# Fitting a helical minibinder to a YdhG-like protein

The site on this YdhG-like domain-containing protein from Shimia posed a mixed chemical problem: a loop tryptophan needed nonpolar cover, while nearby lysine, arginine and glutamate side chains needed polar partners or water.

Target: MPPKYPSDIETTIAGWPEAAKTCFHALRKVIFQTAASNSAVGTLEEVLKWGEPSFLTSQTRSGTTLRISWKPKTPDEIGVFVICRTDMLKQVRALYPEAFRYEGTRAAYLPLSHPIPEEAVAYLAMRAQTYHLETR

Starting 90-residue binder: SKAKAELMAMILDDIDYVEEEGLFKEAKKIKKKVLKLAKKTDSLKEINNLFIKLLKKLAKKVTDKDLKAAVKQNIEYMKKELKRLVKENQ

Folding the sequences together gives this model.
Amino acid sequence: MPPKYPSDIETTIAGWPEAAKTCFHALRKVIFQTAASNSAVGTLEEVLKWGEPSFLTSQTRSGTTLRISWKPKTPDEIGVFVICRTDMLKQVRALYPEAFRYEGTRAAYLPLSHPIPEEAVAYLAMRAQTYHLETR
Amino acid sequence: SKAKAELMAMILDDIDYVEEEGLFKEAKKIKKKVLKLAKKTDSLKEINNLFIKLLKKLAKKVTDKDLKAAVKQNIEYMKKELKRLVKENQ
């Protein structure tokens, strides 16, 4: 169901550990599935933003950007990032306090050693993808 | 306007990323200048051109090769988005 990686995304993740690529694939699947379940979101744009795989609601502008990144400085984790001024992670943390290691207002980290918490990821994706729909 | 709000959201997201890369003074300076102009104009072109100018200045100061390339890539992305937003706003 998820589309093939854009070539620049594929090149970027090629340098990541296999465990990080596995988590990225799982996160990506949930993100696209969440978008597909809501026609108001439309087709996501998958692009590098600041060198990081990013998912944008470019067609509908229904939501805000999600970014996923693995960094050598935290080699055992993969990060899911939101816009820090949305307070979105406060809402996610309230429902899923143990699903992510939350850092500030923008970062939700996951260990590479465990299956991703699909329900919490779907909720985070839904909140990001529909952030602007409140004005309808 | 809806187009201006969309453009500002994209710009503020990029500024947050600059801050997360440890460039706190640069991020605050860029944000202050863009917000000041946005209070005085509804022109998407003026706002986006200022942001691009400021990103070009940032790219010259950055010594990390990967970060410099990321800034340049975002400049091109924002040029593309201006064209889309202008077309949609008619």

The binder met the site mainly through helices 1 and 4. Every structure and outcome here was computed, not measured in a lab.

## 1. D16N and R84Q

Binder Asp16 touched target Cys84 and formed a salt bridge with Arg85, while binder Arg84 sat near the like-charged target Arg61. The variant was predicted to bind about as well as the starting design, which remained the incumbent. Both new amides only grazed the target, so losing an attraction may have offset relieving a repulsion.

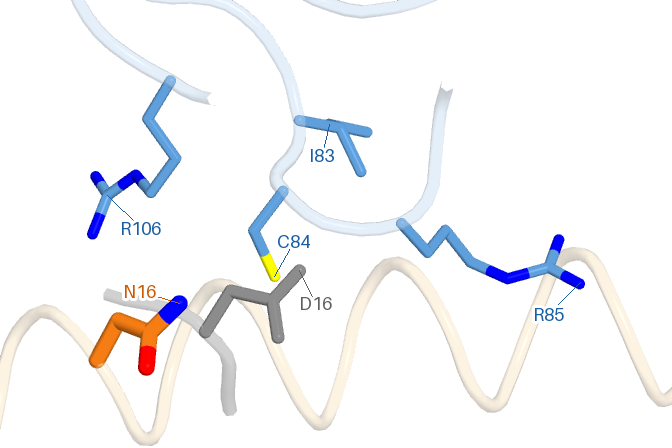
D16N near target Cys84, Arg85 and Arg106, with the old side chain gray, the new one orange and target residues blue. In every panel, a dashed line is a polar contact in that particular model; a bond that most other predictions lack is treated as absent in the text.

## 2. D14N

Binder Asp14 formed a salt bridge with target Lys49 and both touched and hydrogen-bonded to Trp50. Predicted binding went down against the incumbent. The variant could not be placed reliably. Asparagine keeps aspartate's size but drops its charge, suggesting that the pairing with Lys49 mattered.

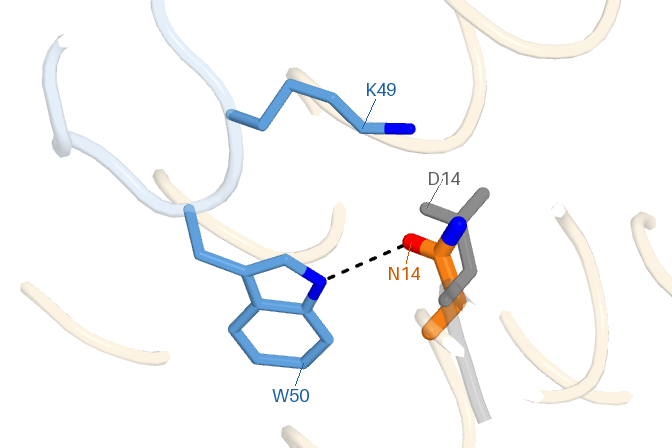
D14N beside target Lys49 and Trp50.

## 3. M10E and R84D

Binder Met10 lay against target Arg61, which binder Arg84 also approached. Predicted affinity was conserved, and the incumbent stayed. Glu10 paired with target Lys49, Asp84 found no lasting partner, and binder Leu67 lost contact with Trp50. The extra salt bridge brought no evident net benefit.

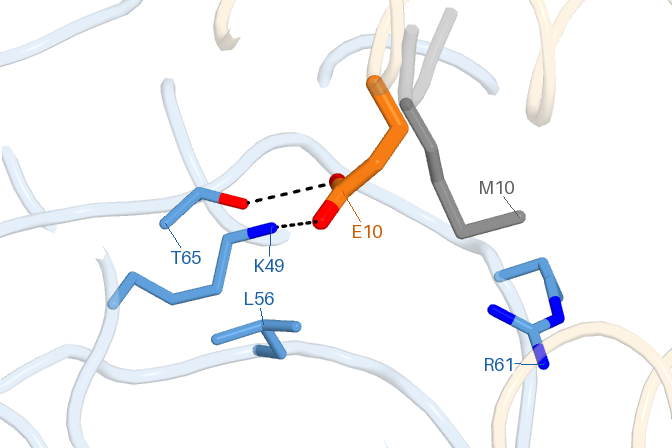
M10E near target Lys49 and Arg61.

## 4. Y77L

On helix 4, binder Tyr77 hydrogen-bonded to target Glu45 and rested on Lys49 and Leu56. The prediction flagged a possible affinity loss, and no dependable pose emerged. Leucine lacks both the hydroxyl and the broad ring, and either could have been needed on these target strands.

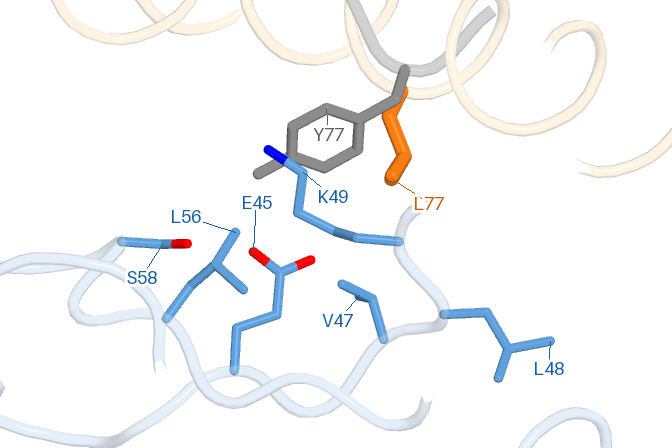
Y77L with target Glu45, Lys49 and Leu56.

## 5. M10E and L67I

Binder Met10 touched target Arg61, and binder Leu67 touched Trp50. The variant was modelled as about equally effective, leaving the incumbent in place. Neither new side chain held a contact, although binder Leu12 reached target Arg85. Both original contacts therefore looked dispensable.

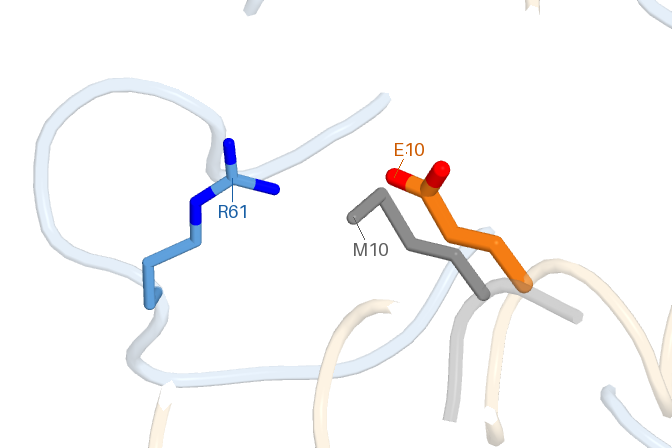
M10E beside target Arg61.

## 6. D13E, D14Y and R84D

Binder Asp13 paired with target Arg67 and touched Ile83, Asp14 engaged Lys49 and Trp50, and binder Arg84 lay near Arg61. This combination was predicted to bind far worse, and its placement was uncertain. Given variant 2, replacing the charge at position 14 with a bulky ring was a likely cause, though this was not isolated.

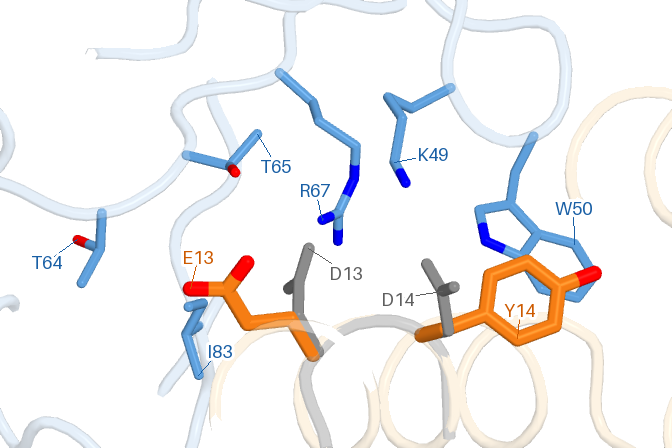
D13E and D14Y, laid onto the earlier design's pose, near target Lys49, Trp50, Arg67 and Ile83.

## 7. N74K and Y77F

Binder Asn74 hydrogen-bonded to target Lys49 and touched Trp50, while Tyr77 spanned Glu45, Lys49 and Leu56. Computed binding fell far below the incumbent's, with no trustworthy pose. Lys74 may have repelled Lys49, and Phe77 lacked the hydroxyl for Glu45, but their effects could not be separated.

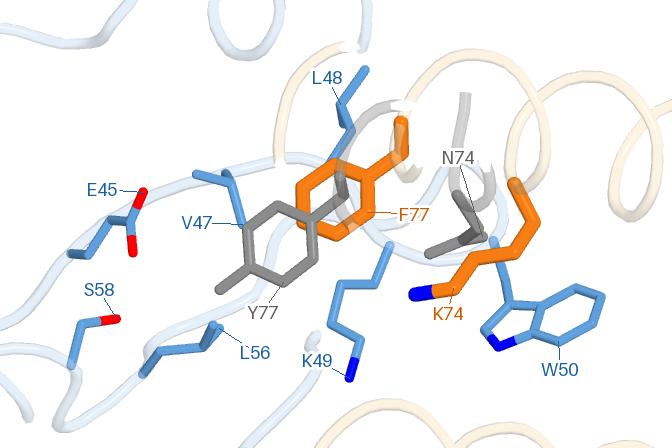
N74K and Y77F near target Glu45, Lys49, Trp50 and Leu56.

## 8. D13E

Binder Asp13 formed a salt bridge with target Arg67 and lay against Ile83. With this substitution alone, predicted affinity improved, and the variant became the incumbent. Glu13 kept the Ile83 contact but traded Arg67 for a hydrogen bond to Thr65, and binder Glu6 gained a salt bridge with Arg61. The extra methylene probably helped it reach the Thr65 loop.

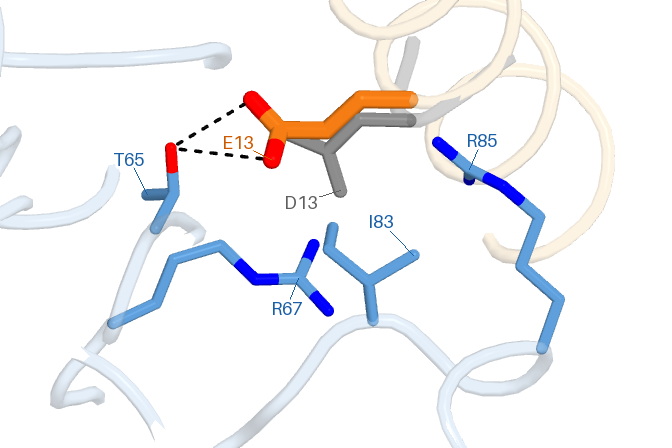
D13E among target Thr65, Arg67 and Ile83.

## 9. E88Y

In the new incumbent, binder Glu88 paired with target Arg61. The prediction pointed to little change in affinity, so the incumbent stayed. Tyr88 made no persistent contact, suggesting that this salt bridge near the binder's end contributed little.

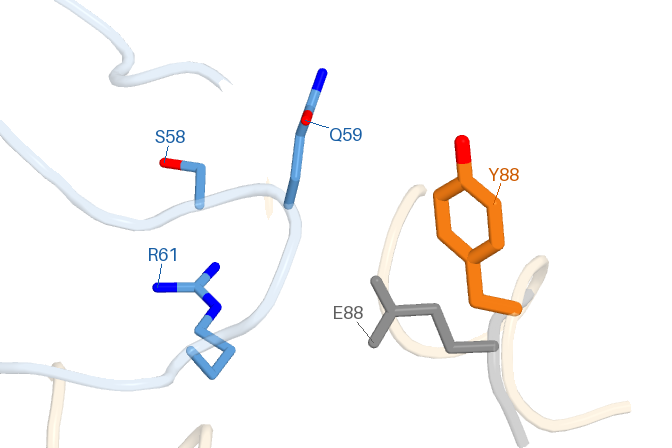
E88Y near target Ser58, Gln59 and Arg61.

## 10. R84N and E88A

Binder Arg84 now paired with target Glu45, and Glu88 with Arg61. The variant was a comparable binder in the model and was not kept. Both salt bridges disappeared, as did binder Glu6's, while binder Glu20 gained contacts with Cys84 and Tyr77 with Val47. Either the bridges were weak or these gains compensated.

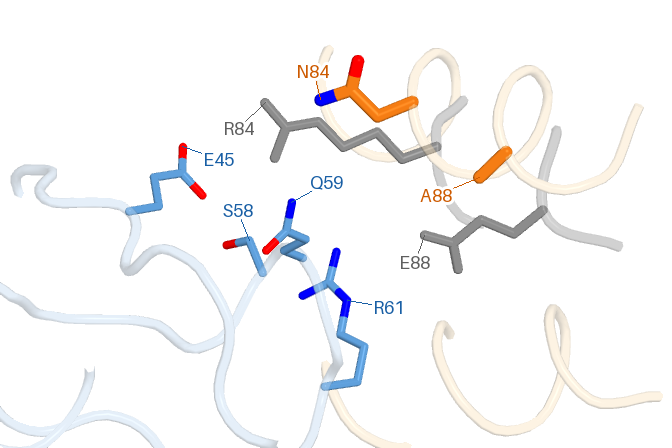
R84N and E88A near target Glu45 and Arg61.

## 11. D14N, L58Y and E81D

Binder Asp14 engaged target Lys49 and Trp50, Leu58 had no stable contact, and Glu81 paired with Arg61 while lying near the like-charged Glu45. By prediction, the variant plausibly bound worse. Asn14 kept only the Trp50 hydrogen bond, Tyr58 touched Trp50, and Asp81 paired with Lys49. Binder Tyr77 shifted from Glu45 to Leu48, and Asn74 lost its bond to Lys49. As in variant 2, neutralizing position 14 may have been costly.

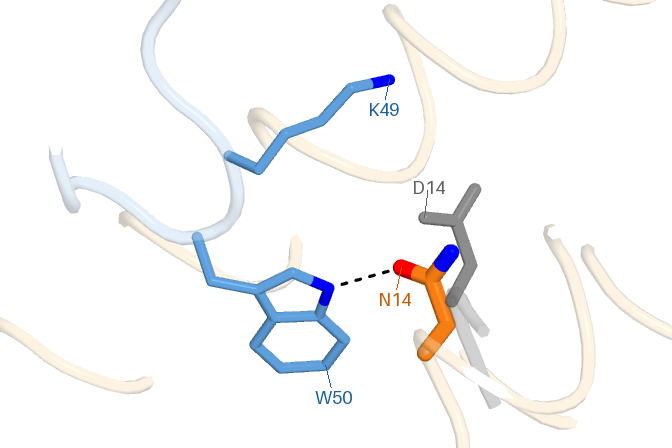
D14N with target Lys49 and Trp50.

## 12. R84D

This substitution reversed the charge of binder Arg84, the partner of target Glu45. Predicted binding was flat, and the incumbent stood. Asp84 held no contact, binder Glu13 touched Thr64, and Glu6 lost its bridge to Arg61. Position 84 again appeared tolerant.

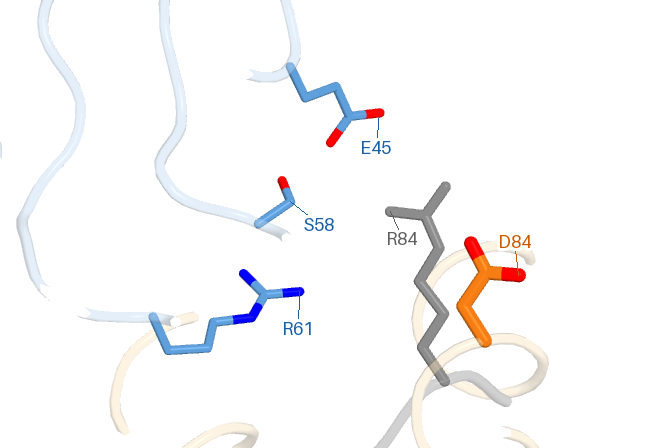
R84D near target Glu45 and Arg61.

## 13. E6R and D14E

Binder Glu6 touched and paired with target Arg61, while Asp14 engaged Lys49 and Trp50. Predicted affinity was compromised. Arg6 put a positive charge beside Arg61, Glu14 kept both polar interactions, and binder Tyr77 lost its bond to Glu45. Repulsion was a plausible cause, though the longer acid may also have disturbed the fit.

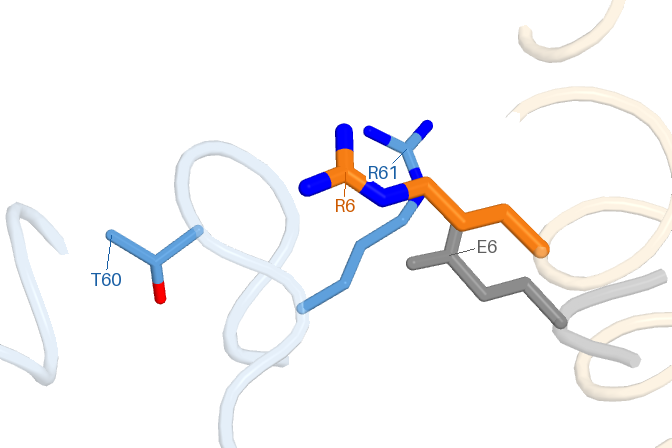
E6R beside target Thr60 and Arg61.

## 14. V71T and N74E

Binder Val71 and Asn74 both touched target Trp50, and Asn74 hydrogen-bonded to Lys49. The prediction flagged a large affinity gain, and the variant became the incumbent. Thr71 stayed against Trp50. Glu74 lay along both target residues, forming a salt bridge with Lys49 and a hydrogen bond to the Trp50 backbone. Binder Asp14 also settled against Trp50 and Glu20 against Cys84, while Leu67 lost contact. A second acid at Lys49 seemed the likeliest explanation, but neither substitution was tested alone.

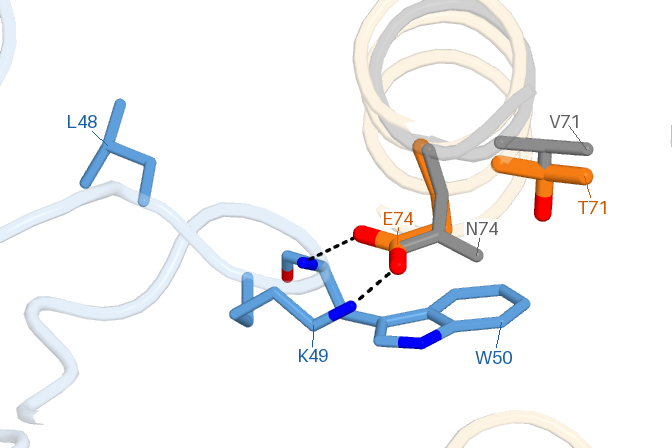
V71T and N74E beside target Lys49 and Trp50.

## 15. E6V, E19Y and Q73N

Binder Glu6 paired with target Arg61, Glu19 had no regular partner, and Gln73 touched Leu48 and hydrogen-bonded to the Gly51 backbone. The variant was a stronger predicted binder and replaced the incumbent. Val6 touched Arg61, Tyr19 stayed free, and Asn73 bonded to the backbones of both Trp50 and Gly51. Binder Arg84 regained Glu45, while Met10 left Arg61. The shorter amide may have suited the loop better, though the gain belonged to all three substitutions together.

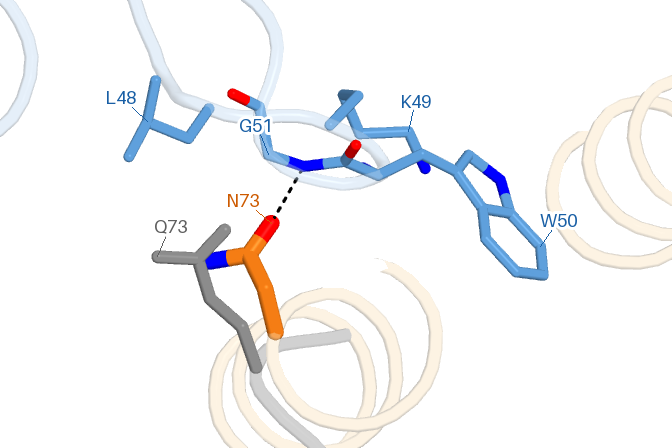
Q73N near target Leu48, Trp50 and Gly51.

## 16. E20S, F24V and M78F

Binder Glu20 touched target Cys84 and paired with Arg106, Phe24 had no consistent contact, and Met78 brushed Lys49. In the model, the variant plausibly bound worse and was dropped. Ser20 kept both neighbours but offered Arg106 only a hydrogen bond, while Val24 and Phe78 added no contacts. Binder Asp16 gained a bond to the Cys84 backbone, and Tyr77 lost Glu45. The missing salt bridge may have mattered, as may altered packing within the binder.

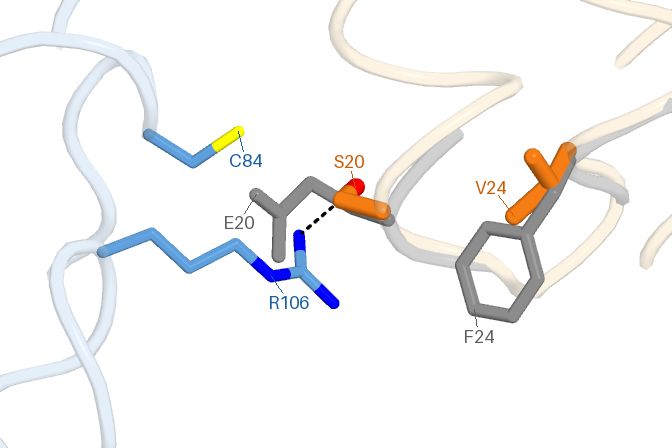
E20S and F24V near target Cys84 and Arg106.

## What this target wants

The best design was variant 15, carrying E6V, D13E, E19Y, V71T, Q73N and N74E. It had a confidently modelled interface and was predicted to bind far better than the start.

Final binder: SKAKAVLMAMILEDIDYVYEEGLFKEAKKIKKKVLKLAKKTDSLKEINNLFIKLLKKLAKKVTDKDLKAATKNEIEYMKKELKRLVKENQ

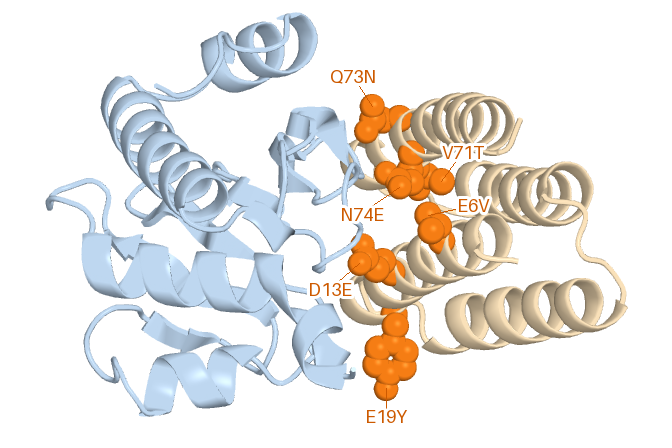
The final complex, with the target pale blue, the binder pale orange and side chains that differ from the start as orange spheres.

The predictions favored acids around target Lys49: aspartate at binder position 14 and glutamate at 74. Binder Tyr17, Val18, Ala70 and Thr71 covered Trp50, with Asn73 bonding to that loop's backbone. They also favored tyrosine at 77, reaching target Glu45, and glutamate at 13, reaching Thr65. Glutamate at 20, facing Arg106, had more tentative support. Binder positions 10, 67, 84 and 88 tolerated the changes tried.

The predictions argued against removing the charge at 14 or replacing Tyr77. From combined substitutions only, they also cautioned against positive side chains at 74 or 6, beside target Lys49 and Arg61.